The target is a nitroreductase domain-containing protein.

Target sequence: MIRDLVIENRTCRRFYQDVTIERETLRELVDLARLSASGANRQPLKYILSCDPQKNALIVQCLGWAGALKDWTGPSEGERPSAHIIILGDTEIADSFFCDHGIAAQSILLGAREKGLGGCMHGSAKKDELSKALGIPPRYEILLVLSLGKPKEKVSLNLILDIAAPVTGPE

Starting minibinder: NLSDPRRMAFIIDLDQSPEAQEILEKIYDKLRKNPEKVERMQEKFPDFDFNRQDYLSPEELEMAREILKALQ

This is the structural model for those sequences.
């Protein structure tokens, strides 16, 4: 039921990185965003899909992870997302995007949860650096980055406990 | 109707050729501006996924060229 999906759709920042996500799975998630409401029905959003390890690594380097955990720099190798969806605004279609990217992102994350996946939204990415790294044309503005993967439940609890642990331990 | 042009999702595949990407952009821009044409294009090209086309195979690229001609 939709109520259960909303309750279960918790932010996840650590994943089983070796559990892959196929590109067709990402296309199915974008299909949910396609069906979602859009302000003035203009369809201003575009999407970049990544499930390739090289591209995922470039994206991860540009993401902020800390939120309330200011000293945490994100998941370690092996616990990083298996996929990303970058939500772009097409500036040739619209000057502002209202709530469209938030509505699209929630549809994607609920769809991911229904598939046994989890994820998080990154509003504070290094957007200029990410656009350069991926060669994103200047027509498109990065609005949100979504990280997706198979959730590591202990990772969320361990993230909180890891803040209490010494940061100088061996890697 | 899942074929509503106002509901088309455009996926940008940074790994496909600039030609293929440009053709897709032109198709989607024309259909967005001319929504009355969408049903006819879907009927004429039933094997093309107008809702979430991403990477174009060589066969799909040729079909995309024909779609663009039909939209001119």
């Amino acid at each position: 039921m939709i109520r259960d999906l909303v309750i279960e759709n918790r932010t996840c920042r650590r994943f089983y990185q070796d559990v892959t996500i196929e590109r067709e799975t990402l296309r199915e998630l974008v299909d949910l965003a396609r069906l979602s409401a859009s302000g003035a029905n203009r369809q201003p959003l575009k999407y970049i899909l990544s499930c390739d390890p090289q591209k995922n690594a470039l994206i991860v380097q540009c993401l902020g992870w800390a939120g309330a955990l200011k000293d945490w720099t994100g998941p370690s190798e092996g616990e990083r997302p298996s996929a990303h969806i970058i939500i772009l605004g097409d500036t040739e279609i619209a000057d502002s995007f209202f709530c469209d990217h938030g509505i699209a992102a929630q549809s994607i994350l609920l769809g991911a949860r229904e598939k046994g996946l989890g994820g998080c939204m990154h509003g504070s990415a290094k957007k200029d650096e990410l656009s350069k790294a991926l060669g994103i044309p200047p027509r498109y503005e990065i609005l949100l980055v979504l990280s997706l993967g198979k959730p590591k439940e202990k990772v969320s609890l361990n993230l909180i406990l890891d803040i209490a642990a010494p940061v100088t331990g061996p890697e | 109707n899942l074929s509503d042009p106002r509901r088309m999702a455009f996926i940008i595949d940074l790994d496909q050729s600039p030609e293929a990407q440009e053709i897709l952009e032109k198709i989607y821009d024309k259909l967005r501006k001319n929504p009355e044409k969408v049903e006819r294009m879907q009927e004429k090209f039933p094997d093309f996924d107008f809702n979430r086309q991403d990477y174009l195979s060589p066969e799909e690229l040729e079909m995309a060229r024909e779609i663009l001609k039909a939209l001119q």

All structures and binding outcomes here were predicted by computer, and none was measured in an experiment.

## Variant 1: R32E

R32, in the binder's first helix, rested against target I93. According to the prediction, R32E bound worse than the starting design, which remained the running best. Glutamate had no well-defined placement, suggesting that it could not replace the packing of arginine's longer chain.

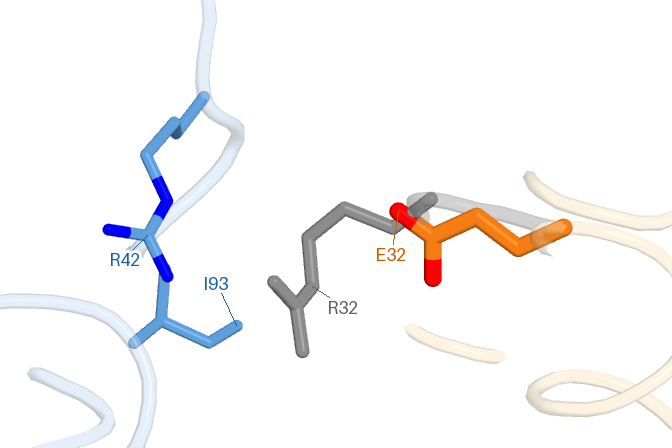
R32E near target R42 and I93, with the old side chain gray, the new one orange and target residues blue. Here and below, any dashes link polar atoms that lie close in one sampled model; some don't hold up in repeat predictions, and the text doesn't count them.

## Variant 2: A9V/R52F/A70E

Binder A9 touched target R34, binder R52 lay against target R27 and D31, and binder A70 had no lasting target contact. The computed effect of A9V/R52F/A70E was favorable, and it became the running best. V9 added contact with target Y47, and F52 with target V30. Extra nonpolar packing may have helped, but no single swap can take the credit.

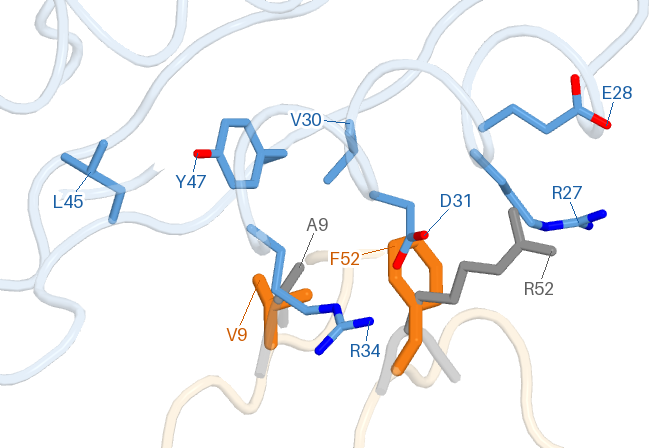
R52F and A9V among target R27, V30, D31, R34 and Y47.

## Variant 3: Q53L

Q53, in a binder loop, had no steady partner on the target. The predicted outcome of Q53L was a large gain of affinity, and the swap was carried forward. Leucine had no steady partner either, but binder F10 regained a backbone hydrogen bond to target Y47, lost in the previous variant, and binder M8 regained one to target Q43. The effect may have been indirect, since leucine's own contacts do not explain it.

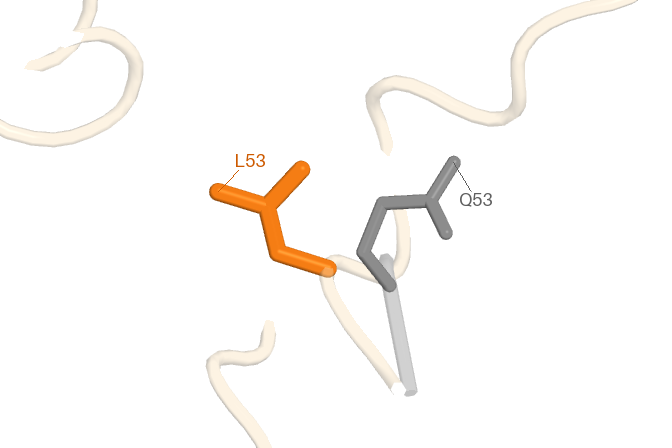
Q53L, with no target residue near enough to be drawn.

## Variant 4: N51Q

N51, in the same binder loop, leaned on target R34. Modelled binding after N51Q was worse than that of the running best. Glutamine only grazed R34, so the extra methylene probably moved the amide out of a snug position.

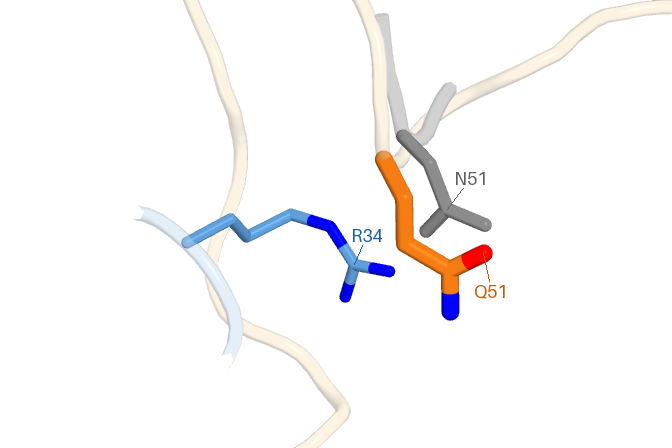
N51Q beside target R34.

## Variant 5: V9Q/L14F/F52M

Binder V9 touched target V30 and R34, L14 touched target I48 and L134, and F52 touched target R27 and D31. V9Q/L14F/F52M hurt predicted binding badly. Q9 lost target V30, F14 traded target L134 for I136, P137 and Y140, and M52 added target V30. A polar group at 9 or excess bulk at 14 may have suited these nonpolar patches poorly.

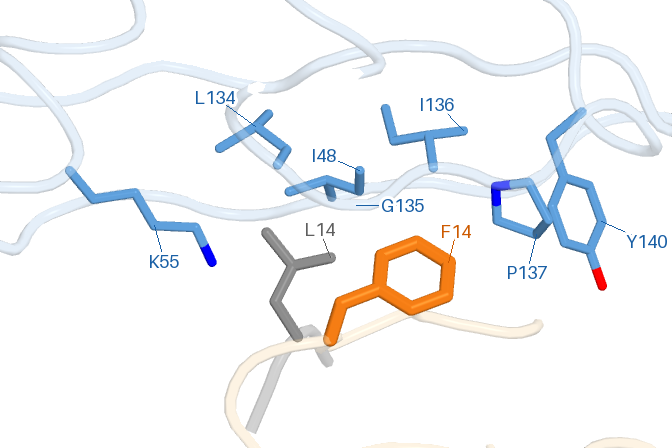
L14F among target I48, L134, I136, P137 and Y140.

## Variant 6: E25Q

E25, in the binder's first helix, formed salt bridges with target K46 and R139 and a hydrogen bond to target Y140. With E25Q applied, expected binding was reduced. Glutamine hydrogen-bonded to K46 and touched R139 but, being neutral, formed no salt bridges. Those bridges apparently outweighed any repulsion from nearby target D90.

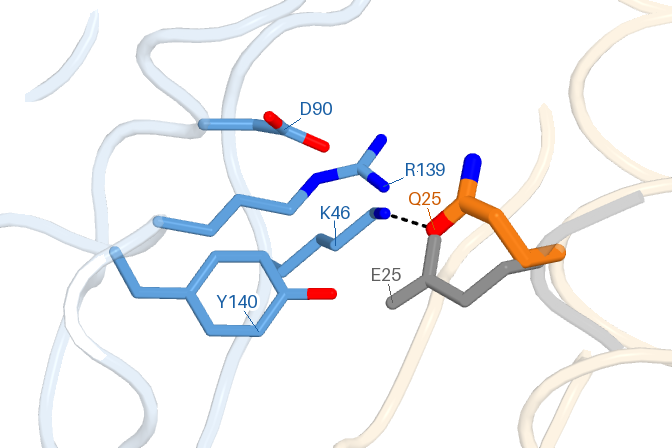
E25Q with target K46, D90, R139 and Y140.

## Variant 7: R6Y/F10K/D54E

Binder R6 grazed target Q43, F10 on the binder's strand lay against target K46, and D54 formed salt bridges with target R23 and R27. R6Y/F10K/D54E was predicted to bind worse than the running best. Y6 made a backbone hydrogen bond to Q43, and K10 and E54 kept the old contacts, but binder D13 lost its bridge to R23. Placing a lysine beside the positive K46 may have contributed.

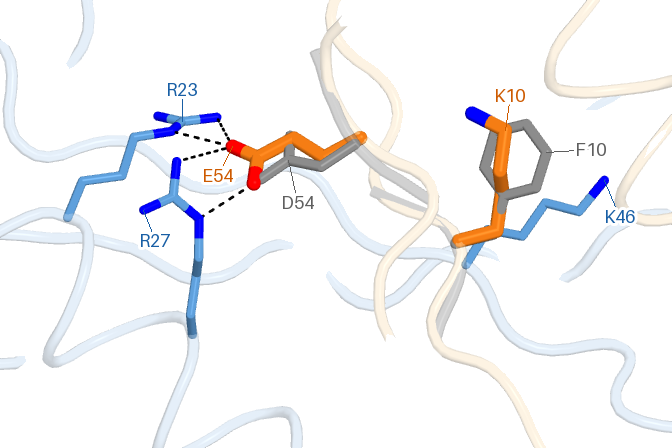
F10K and D54E with target R23, R27 and K46.

## Variant 8: I11L

I11, on the binder's strand, touched target L49. I11L had essentially no computed effect on binding and was not kept. Leucine held L49 and added target Y47, suggesting room for either aliphatic shape.

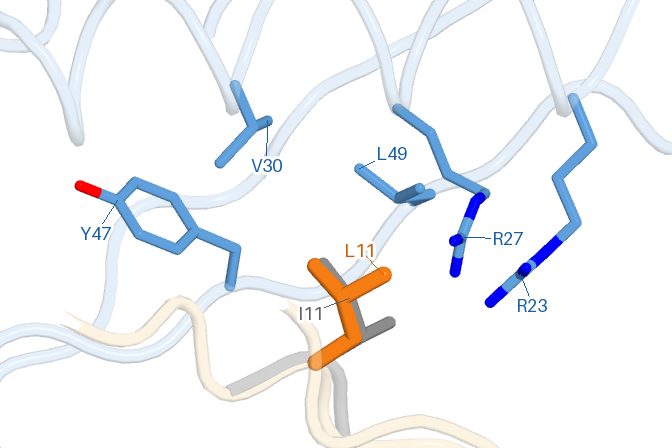
I11L near target V30, Y47 and L49.

## Variant 9: F10K/E25N/F52M

Binder F10 and E25 shared target K46, E25 also engaged target R139 and Y140, and F52 lay on target R27 and D31. For F10K/E25N/F52M, the prediction was a loss of affinity. K10 and M52 preserved the old contacts, while N25 kept only the hydrogen bond to Y140. As with E25Q, the missing charge was a likely cause, perhaps compounded by the lysine.

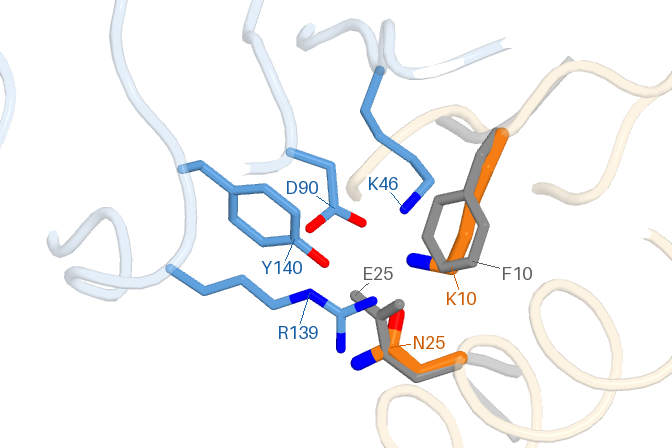
E25N and F10K with target K46, D90, R139 and Y140.

## Variant 10: L2Y/I12M/R32S

Binder L2 had no stable target contact, I12 on the strand nestled against target K46, I48 and Y140, and R32 touched target I93. Predicted binding after L2Y/I12M/R32S fell below that of the running best. Y2 reached target A37, S38 and G39, M12 exchanged K46 for target L88, and S32 left I93 and made a backbone hydrogen bond to target Q43. Binder E25 also lost its bridge to K46, and the new contacts seemingly did not compensate.

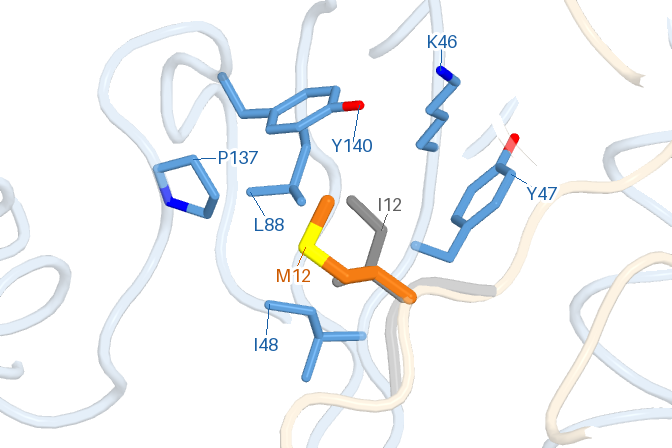
I12M among target K46, Y47, I48, L88 and Y140.

## Variant 11: F10L/I12L/D54P

Binder F10 and I12 both touched target K46 and hydrogen-bonded backbone to backbone with target Y47, while D54 bridged target R23 and R27. F10L/I12L/D54P severely weakened modelled binding. The leucines kept the strand pairing, but proline made no lasting target contact, and binder E25 lost its bridge to K46. The missing salt bridges plausibly mattered, as could proline's rigidity or altered strand packing.

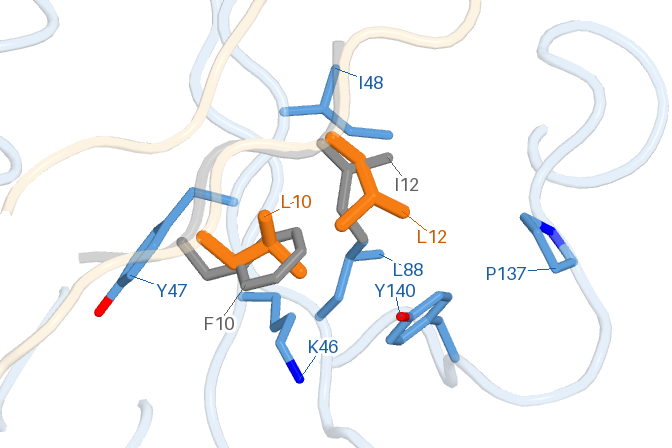
I12L and F10L with target K46, Y47, L88 and Y140.

## Variant 12: L2M/I12M/E25T

Binder L2 lacked a steady partner, whereas I12 and E25 both engaged target K46 and Y140. With L2M/I12M/E25T in place, binding was expected to drop. M2 touched target L35, M12 gave up target K46 and I48 for L88, and T25 only brushed the glutamate's former partners. Short, uncharged threonine was probably part of the problem.

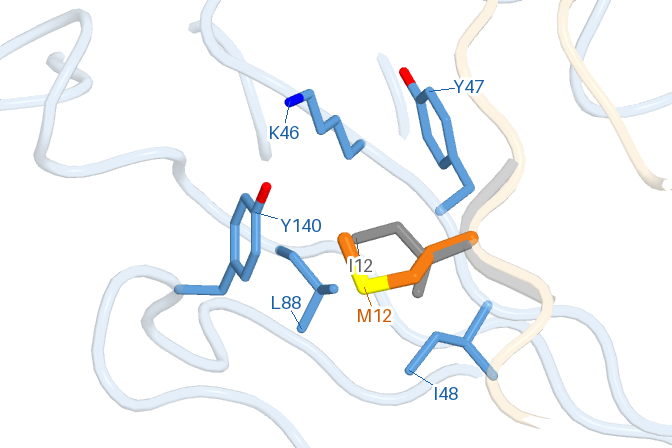
I12M beside target K46, I48, L88 and Y140.

## Variant 13: F52H

Binder F52 rested on target R27 and D31. In the prediction, F52H bound about as well as the running best, and phenylalanine stayed. Histidine kept both contacts and added a hydrogen bond to D31. Either flat ring seemed to serve, perhaps because the new bond merely replaced one to water.

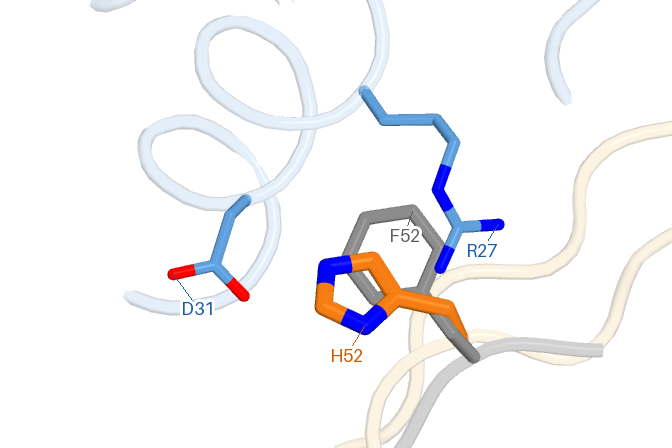
F52H against target R27 and D31.

## Variant 14: R7H/M8F/F52H

Binder R7 hydrogen-bonded to the backbone of target R34, L35 and S36, M8 made a backbone hydrogen bond to target Q43, and F52 touched target R27 and D31. The computed effect of R7H/M8F/F52H was unfavorable. F8 and H52 retained the old contacts, but H7 had only a backbone bond to Q43. Since F52H alone was neutral, losing arginine's reach and hydrogen bonds was the likeliest cause, though M8F may have contributed.

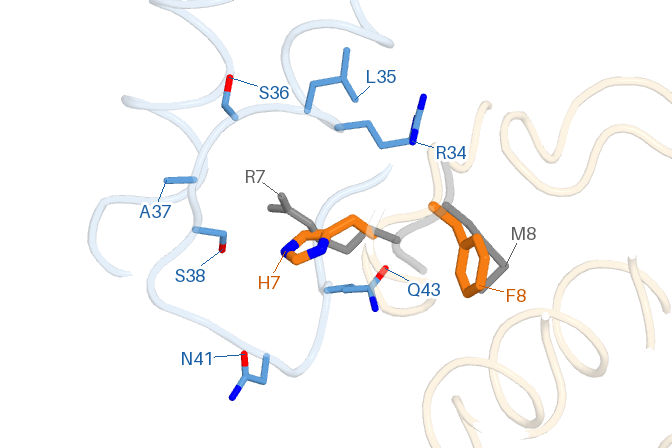
R7H and M8F near target R34, L35, S36 and Q43.

## Variant 15: L2S/M8E/F10M

Binder L2 had no consistent target contact, M8 bonded to target Q43 through its backbone, and F10 lay against target K46. The predicted result of L2S/M8E/F10M was lower affinity. Contacts at these positions were unchanged and do not explain it. Binder E25 lost its bridge to K46, however, hinting that the phenylalanine ring helped position that lysine.

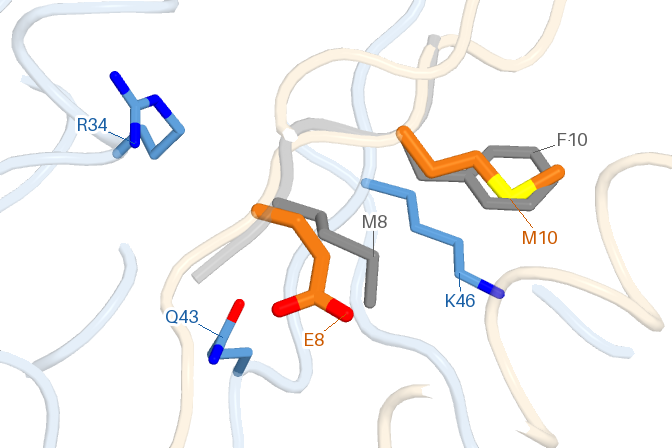
F10M and M8E with target R34, Q43 and K46.

## The overall best design

The best design was variant 3, carrying A9V/R52F/Q53L/A70E, and it was predicted to bind far better than the start.

Final sequence: NLSDPRRMVFIIDLDQSPEAQEILEKIYDKLRKNPEKVERMQEKFPDFDFNFLDYLSPEELEMAREILKELQ

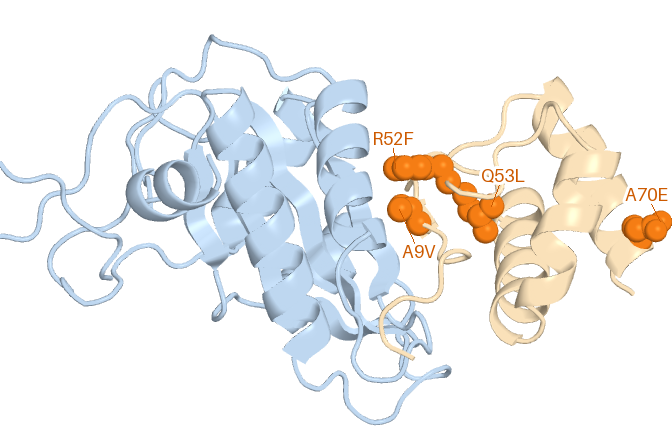
The final complex, with the target pale blue, the binder pale orange and side chains that differ from the start as orange spheres.

## What this target wants

The predictions favor a binder strand at positions 10 to 12 paired with the backbone of target Y47, flanked by nonpolar V9 and L14. Position 11 accepted isoleucine or leucine. Every variant replacing F10 or I12 fared worse, although those swaps never came alone.

Around the strand, they favor binder acids facing the target's positive residues: E25 for target K46 and R139, and D54 for target R23 and R27. They also favor binder R7 reaching the target backbone, R32 against target I93 and N51 against target R34. Binder position 52 took phenylalanine or histidine, and leucine at 53 gave a large predicted gain without steady target contact.

The predictions argue against neutralizing binder E25, reversing the charge at 32 or lengthening N51. Less directly, combined swaps warn against glutamine at 9, lysine at 10, extra bulk at 14, histidine at 7 and proline at 54.